Minibinder variants against the conjugative transfer protein MobI(A/C)

The target is MobI(A/C) from Enterobacteriaceae: MNSEIIAHQETVIGNAVLYIELLKQEATLVLDQYWNVWKARNKLISDTTYANGGKFNPGRFAPVIRKVGSSQKVTISWKDFSPRFKNRIEHYGVLVKPKLGGYSVSCFPKALDWELEMIQETEKKIIPIRELLHEYHERRLADIKRLEKLKRLL

The starting binder is: MKIKAKNEDERLSLAAFLALIYSKEPLYQDSDDGKPFAGAKNPEERGRLFKEFIELTKKLYKILFD

Backbone model:
């Protein structure tokens, strides 16, 4: 009896974990689209600058999937990969801080026009995934706490 | 022809950024500490990818600034 209740609760947790993994896969497809175009545009800028000389001014912002904190919350964030940051070799980009309401234009200072258009289009696709990731993270945490309580009581 | 850079810090940063751009491996998979290639499938793969990134950075530095 008690082992069946605990086993059911473990299944509930497993389903939340599985859905979070499916959401990560969906996000990866969206991020791949951005990264492929972003790399291609920056390669062209690099080739042109190398041929003509002058200051290299590439697009600097790209999105990442992260696991954050002890709770291992899966989030979708943006990083600033500007080559003008000191010691970038030792650190892989600088996290862009979201503002109230998330990632708006003001979060991406000095973004190139083509880059900002891509950021905005990508964010339209990311927002619903980010909302579901948050919801299922909260469910997973609650279900883990319930399992711990059940184990103490049963 | 060389890409203009003001100092050694900028030269290194430019080389690393170009290594990021020309790397064939995804860099945006799971990352829990901001270190490169944290989303790799296992620690051995992460070490390999990081070594390749460093070697590419060195090669690009020489092409651009030597």
């Amino acid at each position: 009896m008690n082992s069946e209740i605990i086993a059911h609760q473990e299944t509930v947790i497993g389903n939340a974990v599985l859905y979070i993994e499916l959401l990560k896969q969906e996000a990866t497809l969206v991020l791949d689209q951005y990264w492929n175009v972003w790399k291609a545009r920056n390669k062209l800028i690099s080739d042109t600058t190398y041929a003509n000389g002058g200051k290299f001014n590439p697009g600097r912002f790209a999105p990442v999937i992260r696991k954050v904190g002890s709770s291992q919350k899966v989030t979708i964030s943006w990083k600033d990969f500007s080559p003008r940051f000191k010691n970038r070799i030792e650190h892989y980009g600088v996290l862009v801080k979201p503002k109230l309401g998330g990632y708006s234009v003001s979060c991406f200072p000095k973004a190139l026009d083509w880059e900002l258009e891509m950021i905005q289009e990508t964010e339209k696709k990311i927002i619903p995934i980010r909302e579901l990731l948050h919801e299922y993270h909260e469910r997973r945490l609650a279900d883990i706490k319930r399992l711990e309580k059940l184990k103490r009581l049963l | 022809m060389k890409i203009k850079a003001k100092n050694e810090d900028e030269r290194l940063s430019l080389a690393a950024f170009l290594a990021l751009i020309y790397s064939k491996e995804p860099l945006y998979q799971d990352s829990d500490d901001g270190k490169p290639f944290a989303g790799a499938k296992n620690p051995e793969e992460r070490g390999r990818l990081f070594k390749e990134f460093i070697e590419l950075t060195k090669k690009l530095y020489k092409i651009l600034f030597d």

All structures and outcomes here are computed predictions, and none has been tested experimentally.

What happens when the starting binder takes Y22T and P36I together? Its Tyr22, in helix 1, rests against target Lys43 and hydrogen-bonds to Asp47, while its loop residue Pro36 touches target Tyr92.

Result: The pair is predicted to be neutral, so the start remains the running best. Thr22 makes no lasting contact, and Ile36 meets target Glu90, adding a backbone hydrogen bond. Gains may offset losses, but the two mutations cannot be judged separately.

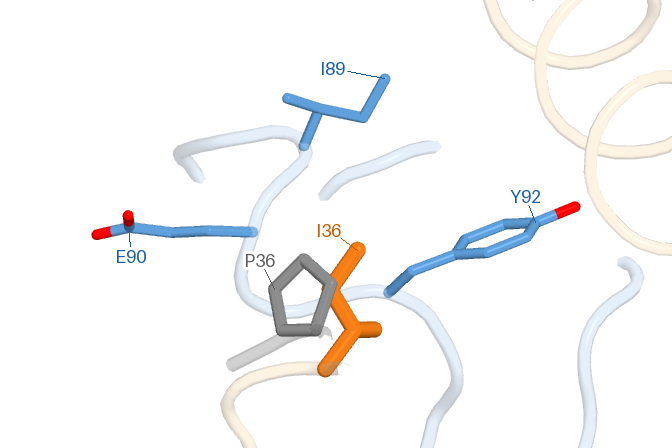
P36I near target Ile89, Glu90 and Tyr92, with the old side chain gray, the new one orange and target residues blue. Here and below, any dashes link polar atoms that lie close in one sampled model; some don't hold up in repeat predictions, and the text doesn't count them.

How do A16E and E25I fare? Binder Ala16, in helix 1, lies against target Ile89, and Glu25, in the binder's loop, only grazes target Lys39.

Result: This variant is a far poorer predicted binder and is dropped. It cannot be placed reliably on the target, so its contacts are unknown. A charged glutamate may sit badly beside hydrophobic Ile89, though either mutation could be responsible.

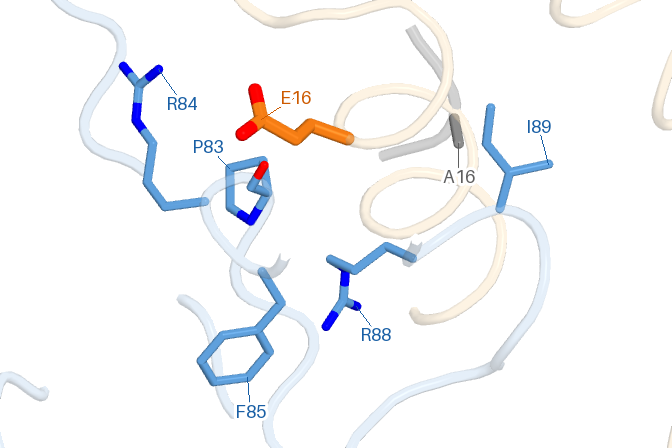
A16E overlaid on the earlier design's pose, near target Pro83, Arg88 and Ile89.

What does F17I do? Binder Phe17 projects from helix 1 among target Trp38, Phe56, Pro58, Phe81 and Pro83.

Result: The modelled interaction gets much weaker, and Phe17 stays. Of that cluster, Ile17 reaches only Pro58, although its backbone bonds to target Tyr92. Binder Ser13 and Tyr22 also lose hydrogen bonds. A smaller, branched side chain probably cannot fill this aromatic pocket as a flat ring does.

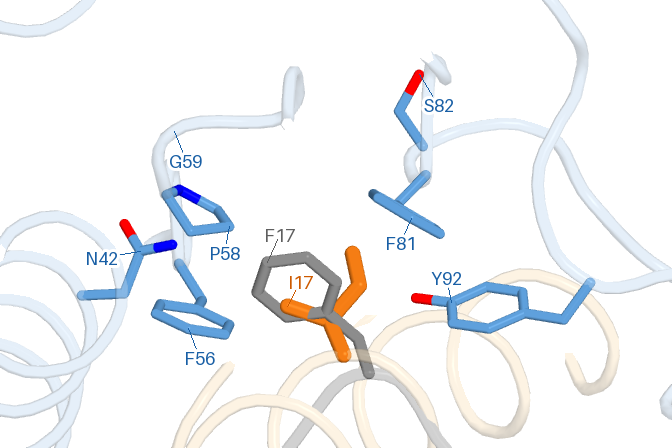
F17I among target Phe56, Pro58, Phe81 and Tyr92.

What is the effect of F37Y? Phe37 sits in the binder's loop and has no persistent contact with the target.

Result: Affinity is expected to stay about the same, and the mutation is not kept. Tyr37 likewise makes no stable contact, so its added hydroxyl presumably finds no partner on the target.

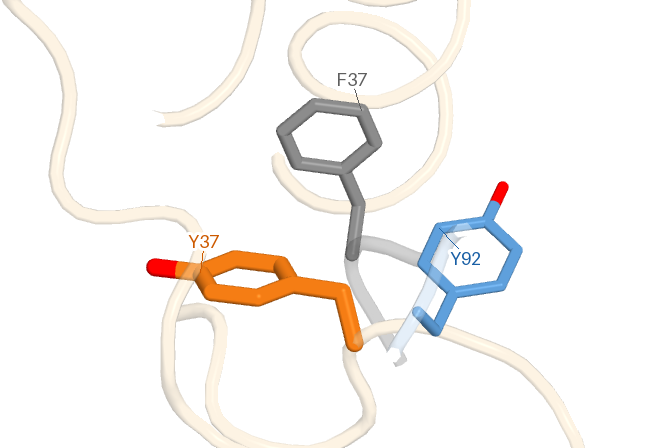
F37Y with target Tyr92.

How does F17N fare? It puts a small polar amide in place of the binder ring that nestles among target Trp38, Phe56, Pro58, Phe81 and Pro83.

Result: The mutation is predicted to be strongly deleterious and is discarded. Asn17 hydrogen-bonds to target Tyr92 but gives up the pocket contacts. Taken with the isoleucine variant, this suggests that neither a polar bond nor hydrophobicity alone replaces the ring's size and shape.

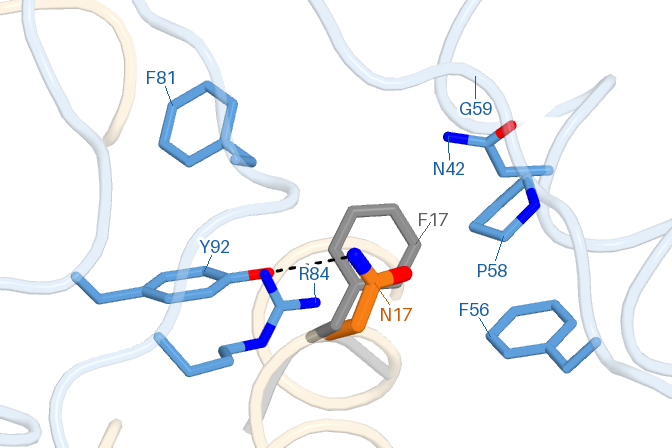
F17N among target Phe56, Pro58, Phe81 and Tyr92.

What follows from S23Q? Binder Ser23, in the loop just after helix 1, hydrogen-bonds through its backbone to target Lys39.

Result: Predicted binding is essentially unchanged, as is the running best. Gln23 makes the same bond, probably because a backbone contact depends little on which of these side chains is present.

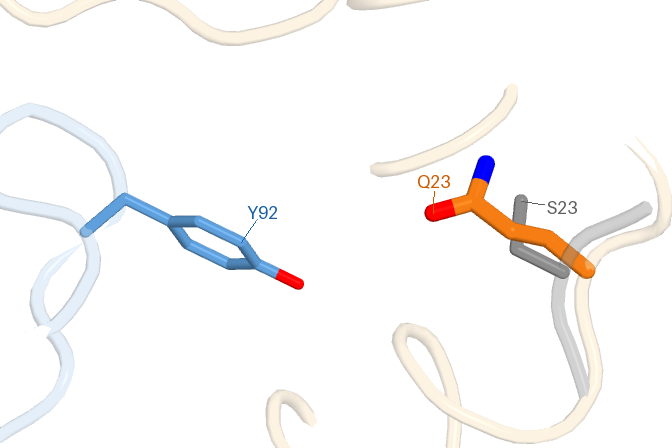
S23Q with target Tyr92.

What do A16T and L20I do together? In the binder's helix 1, Ala16 touches target Ile89, and Leu20 lies against target Trp35, Trp38, Phe81 and Tyr92.

Result: The pair is expected to enhance affinity, and this variant becomes the running best. Thr16 contacts target His91, while Ile20 retains Trp35, Trp38 and Phe81. The beta-branched side chains may fit this surface more closely, but some contacts vanish elsewhere, and neither mutation can be credited alone.

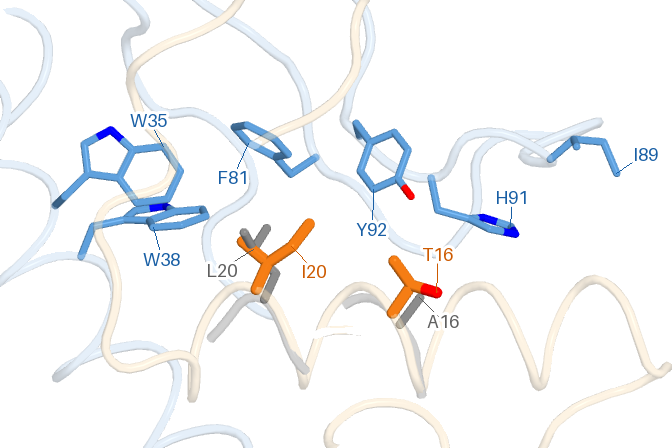
L20I and A16T beside target Trp35, Trp38, Phe81, Ile89 and His91.

What about K2R? Lys2, in the binder's N-terminal loop, only brushes target Tyr50 and Gly53.

Result: The change is predicted to be neutral and is not carried forward. Arg2 settles against target Tyr50, Ala51 and Gly53 and hydrogen-bonds to the Ala51 backbone. These contacts may be too exposed to water to add much.

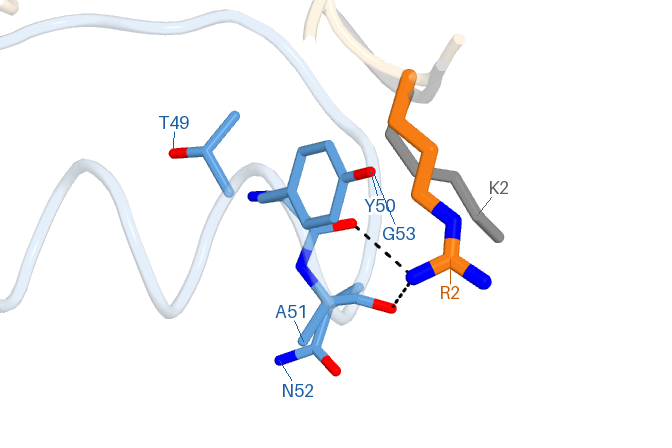
K2R near target Tyr50, Ala51 and Gly53.

How does the binder respond to L64Y? Its Leu64, near the end of helix 2, leans on target Tyr50.

Result: The modelled interaction gets stronger, and L64Y joins the running best. Tyr64 has the same partner, which a ring may cover more fully. Elsewhere, binder Lys4 gains a backbone hydrogen bond with target Gly54 and binder Tyr22 bonds to target Ser46, so a shift in seating may also contribute.

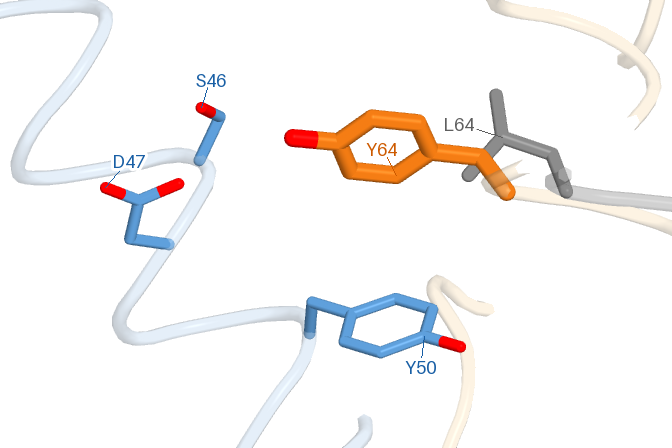
L64Y beside target Ser46, Asp47 and Tyr50.

What happens with I20W? Binder Ile20, in helix 1, sits against target Trp35, Trp38 and Phe81.

Result: This mutation is expected to reduce affinity, so Ile20 stays. Trp20 reaches target Tyr92 and bonds to the His91 backbone, but loses Trp38, which both leucine and isoleucine touch. The indole is probably too bulky to sit in the same place.

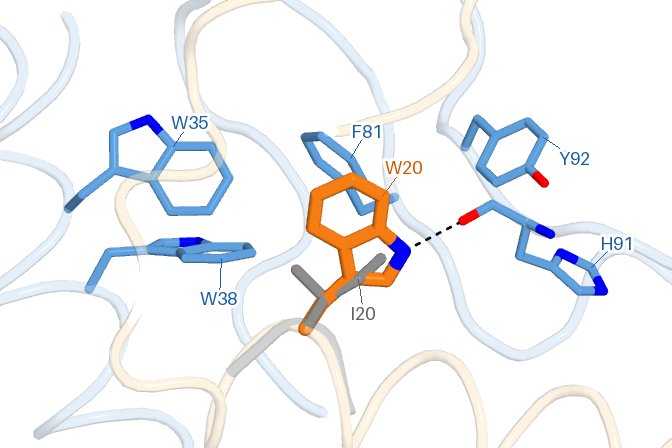
I20W among target Trp35, Trp38, Phe81, His91 and Tyr92.

What does D30V do? In the running best, loop residue Asp30 forms a salt bridge with target Lys79, touches Arg66 and shares a backbone hydrogen bond with Ile65.

Result: The variant is a better predicted binder and becomes the running best. Val30 keeps the backbone bond and lies against target Val64, Arg66 and Tyr92, while the backbone of binder Gly34 takes up target Lys79. Valine favors an extended backbone and offers nonpolar surface, which likely suits this target strand more than a charge does.

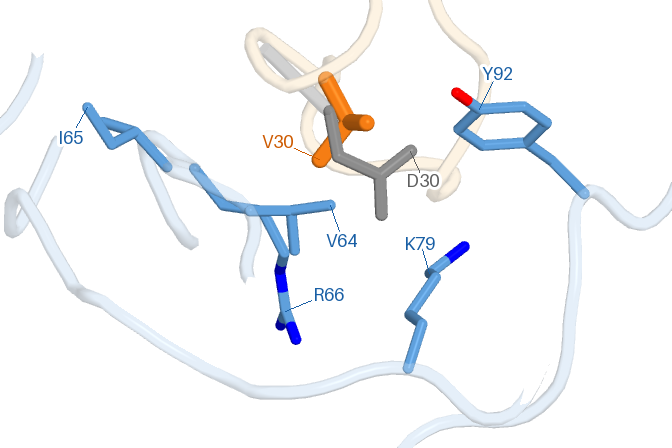
D30V beside target Val64, Ile65, Arg66, Lys79 and Tyr92.

How does I63E fare? Binder Ile63, in helix 2, now engages target Tyr50 through a backbone hydrogen bond.

Result: The modelled interaction holds about level, and the mutation is left out. Glu63 preserves the bond, suggesting that the side chain matters little here, even when charged.

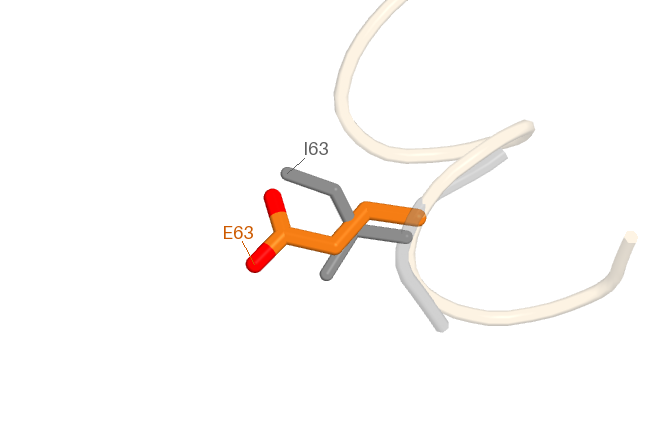
I63E, with no target residue near enough to be drawn.

What is the effect of L14F? Binder Leu14, in helix 1, contacts target Phe56 and Pro83.

Result: No real change in affinity is expected, and Leu14 is retained. Phe14 touches Pro83 but no longer Phe56, so the extra bulk seems to be tolerated without improving the fit.

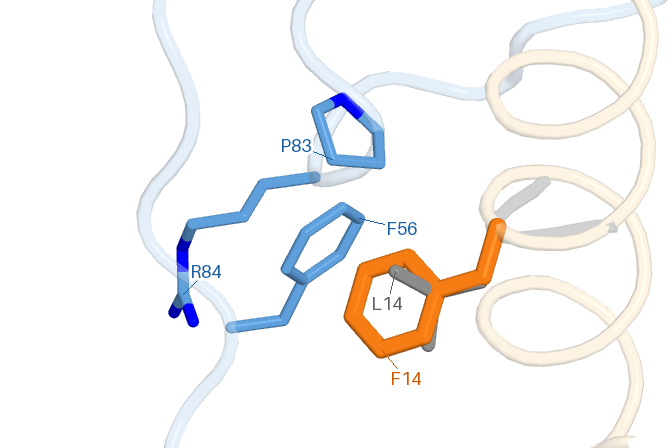
L14F near target Phe56, Pro83 and Arg84.

What follows from V30P? Val30, in the binder's loop, rests on target Val64, Arg66 and Tyr92 and pairs its backbone with that of Ile65.

Result: Proline is predicted to be highly deleterious, so Val30 stays. Pro30 touches target Ile65 and Lys67, but valine's packing partners and the backbone bond are gone. Proline has no amide hydrogen and restricts the chain, which probably disrupts the strand pairing that aspartate and valine both allow.

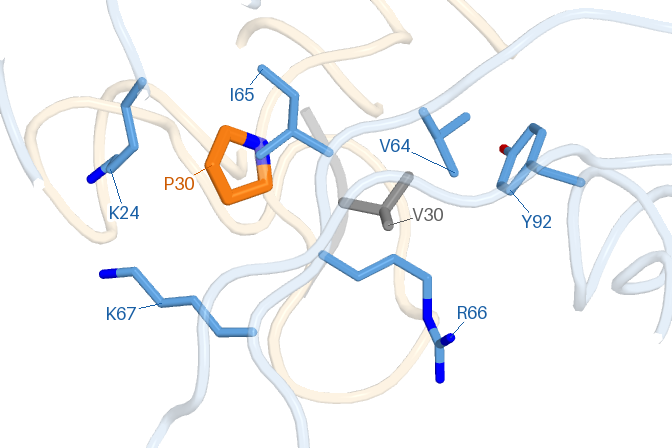
V30P beside target Val64, Ile65, Arg66 and Lys67.

What do D9R and L18M do together? In the binder's helix 1, Asp9 forms salt bridges with target Lys86 and Arg88, and Leu18 touches target Phe56.

Result: This variant is a comparable predicted binder and is not adopted. Arg9 loses the salt bridges and sits near the like charge of Arg88, while Met18 keeps Phe56 and adds target Ser46. The effects may cancel, or both may be small.

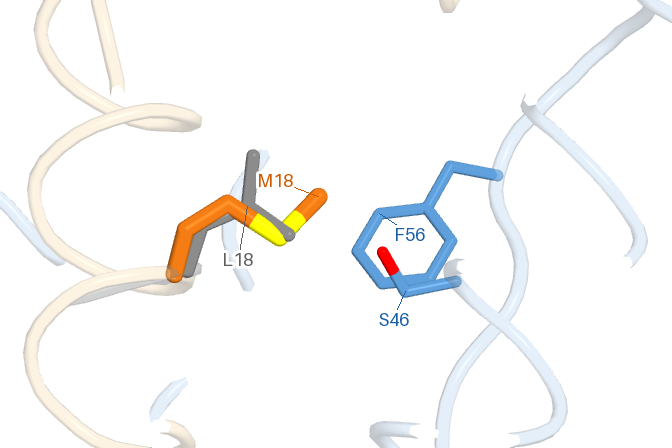
L18M with target Ser46 and Phe56.

How do S13T and F53H fare? Binder Ser13, in helix 1, hydrogen-bonds to the backbone of target Phe85 and Asn87, and binder Phe53, in helix 2, meets target Ile89.

Result: Together they are predicted to be neutral, and neither is kept. Thr13 retains the Phe85 bond and exchanges the other for contact with target Pro83 and Arg84. His53 touches target Tyr92 instead of Ile89. These trades appear roughly even.

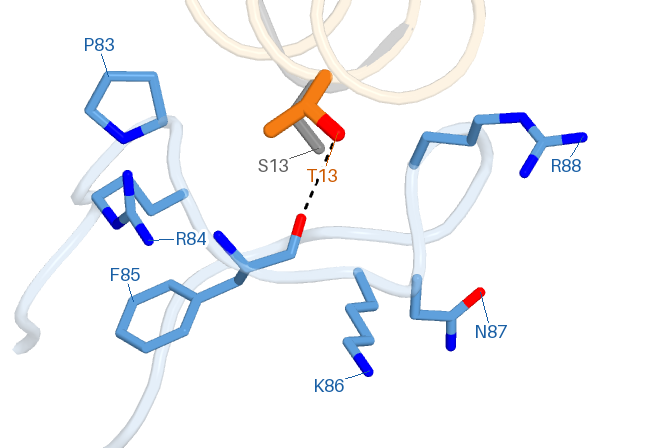
S13T near target Pro83, Arg84, Phe85 and Asn87.

What about I63V? It shortens binder Ile63, the helix 2 residue whose backbone bonds to target Tyr50.

Result: Predicted affinity hardly moves, and Ile63 remains. Valine keeps the bond just as glutamate does, again pointing to a role for the backbone more than the side chain.

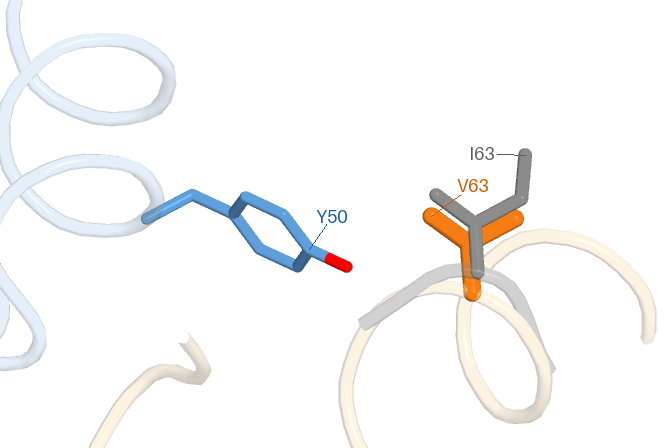
I63V with target Tyr50.

The best design overall carries A16T, L20I, D30V and L64Y, and is a far better predicted binder than the start, with a confidently modelled interface. Its sequence is: MKIKAKNEDERLSLATFLAIIYSKEPLYQVSDDGKPFAGAKNPEERGRLFKEFIELTKKLYKIYFD

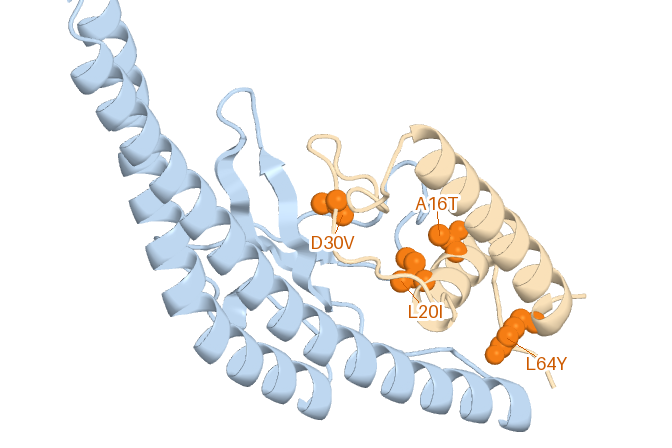
The final complex, with the target pale blue, the binder pale orange and side chains that differ from the start as orange spheres.

What does this target want from a binder? The predictions favor a helix that presents phenylalanine at position 17 to the target's pocket of Trp38, Phe56, Pro58, Phe81 and Pro83. Beside it, they favor a medium aliphatic residue at 20 against target Trp35 and Trp38, with Ile20 and Thr16 supported as a pair. In the loop, valine at 30 suits the target strand around Ile65, where binder Tyr28, never varied, also pairs its backbone. At 64, tyrosine is preferred to leucine against target Tyr50.

The predictions argue against a smaller or polar residue at 17, tryptophan at 20, proline at 30 and the combination of A16E with E25I. The substitutions tried singly at binder positions 2, 14, 23, 37 and 63 make little difference, suggesting that close nonpolar fit and intact backbone pairing count for more than extra contacts at the margins.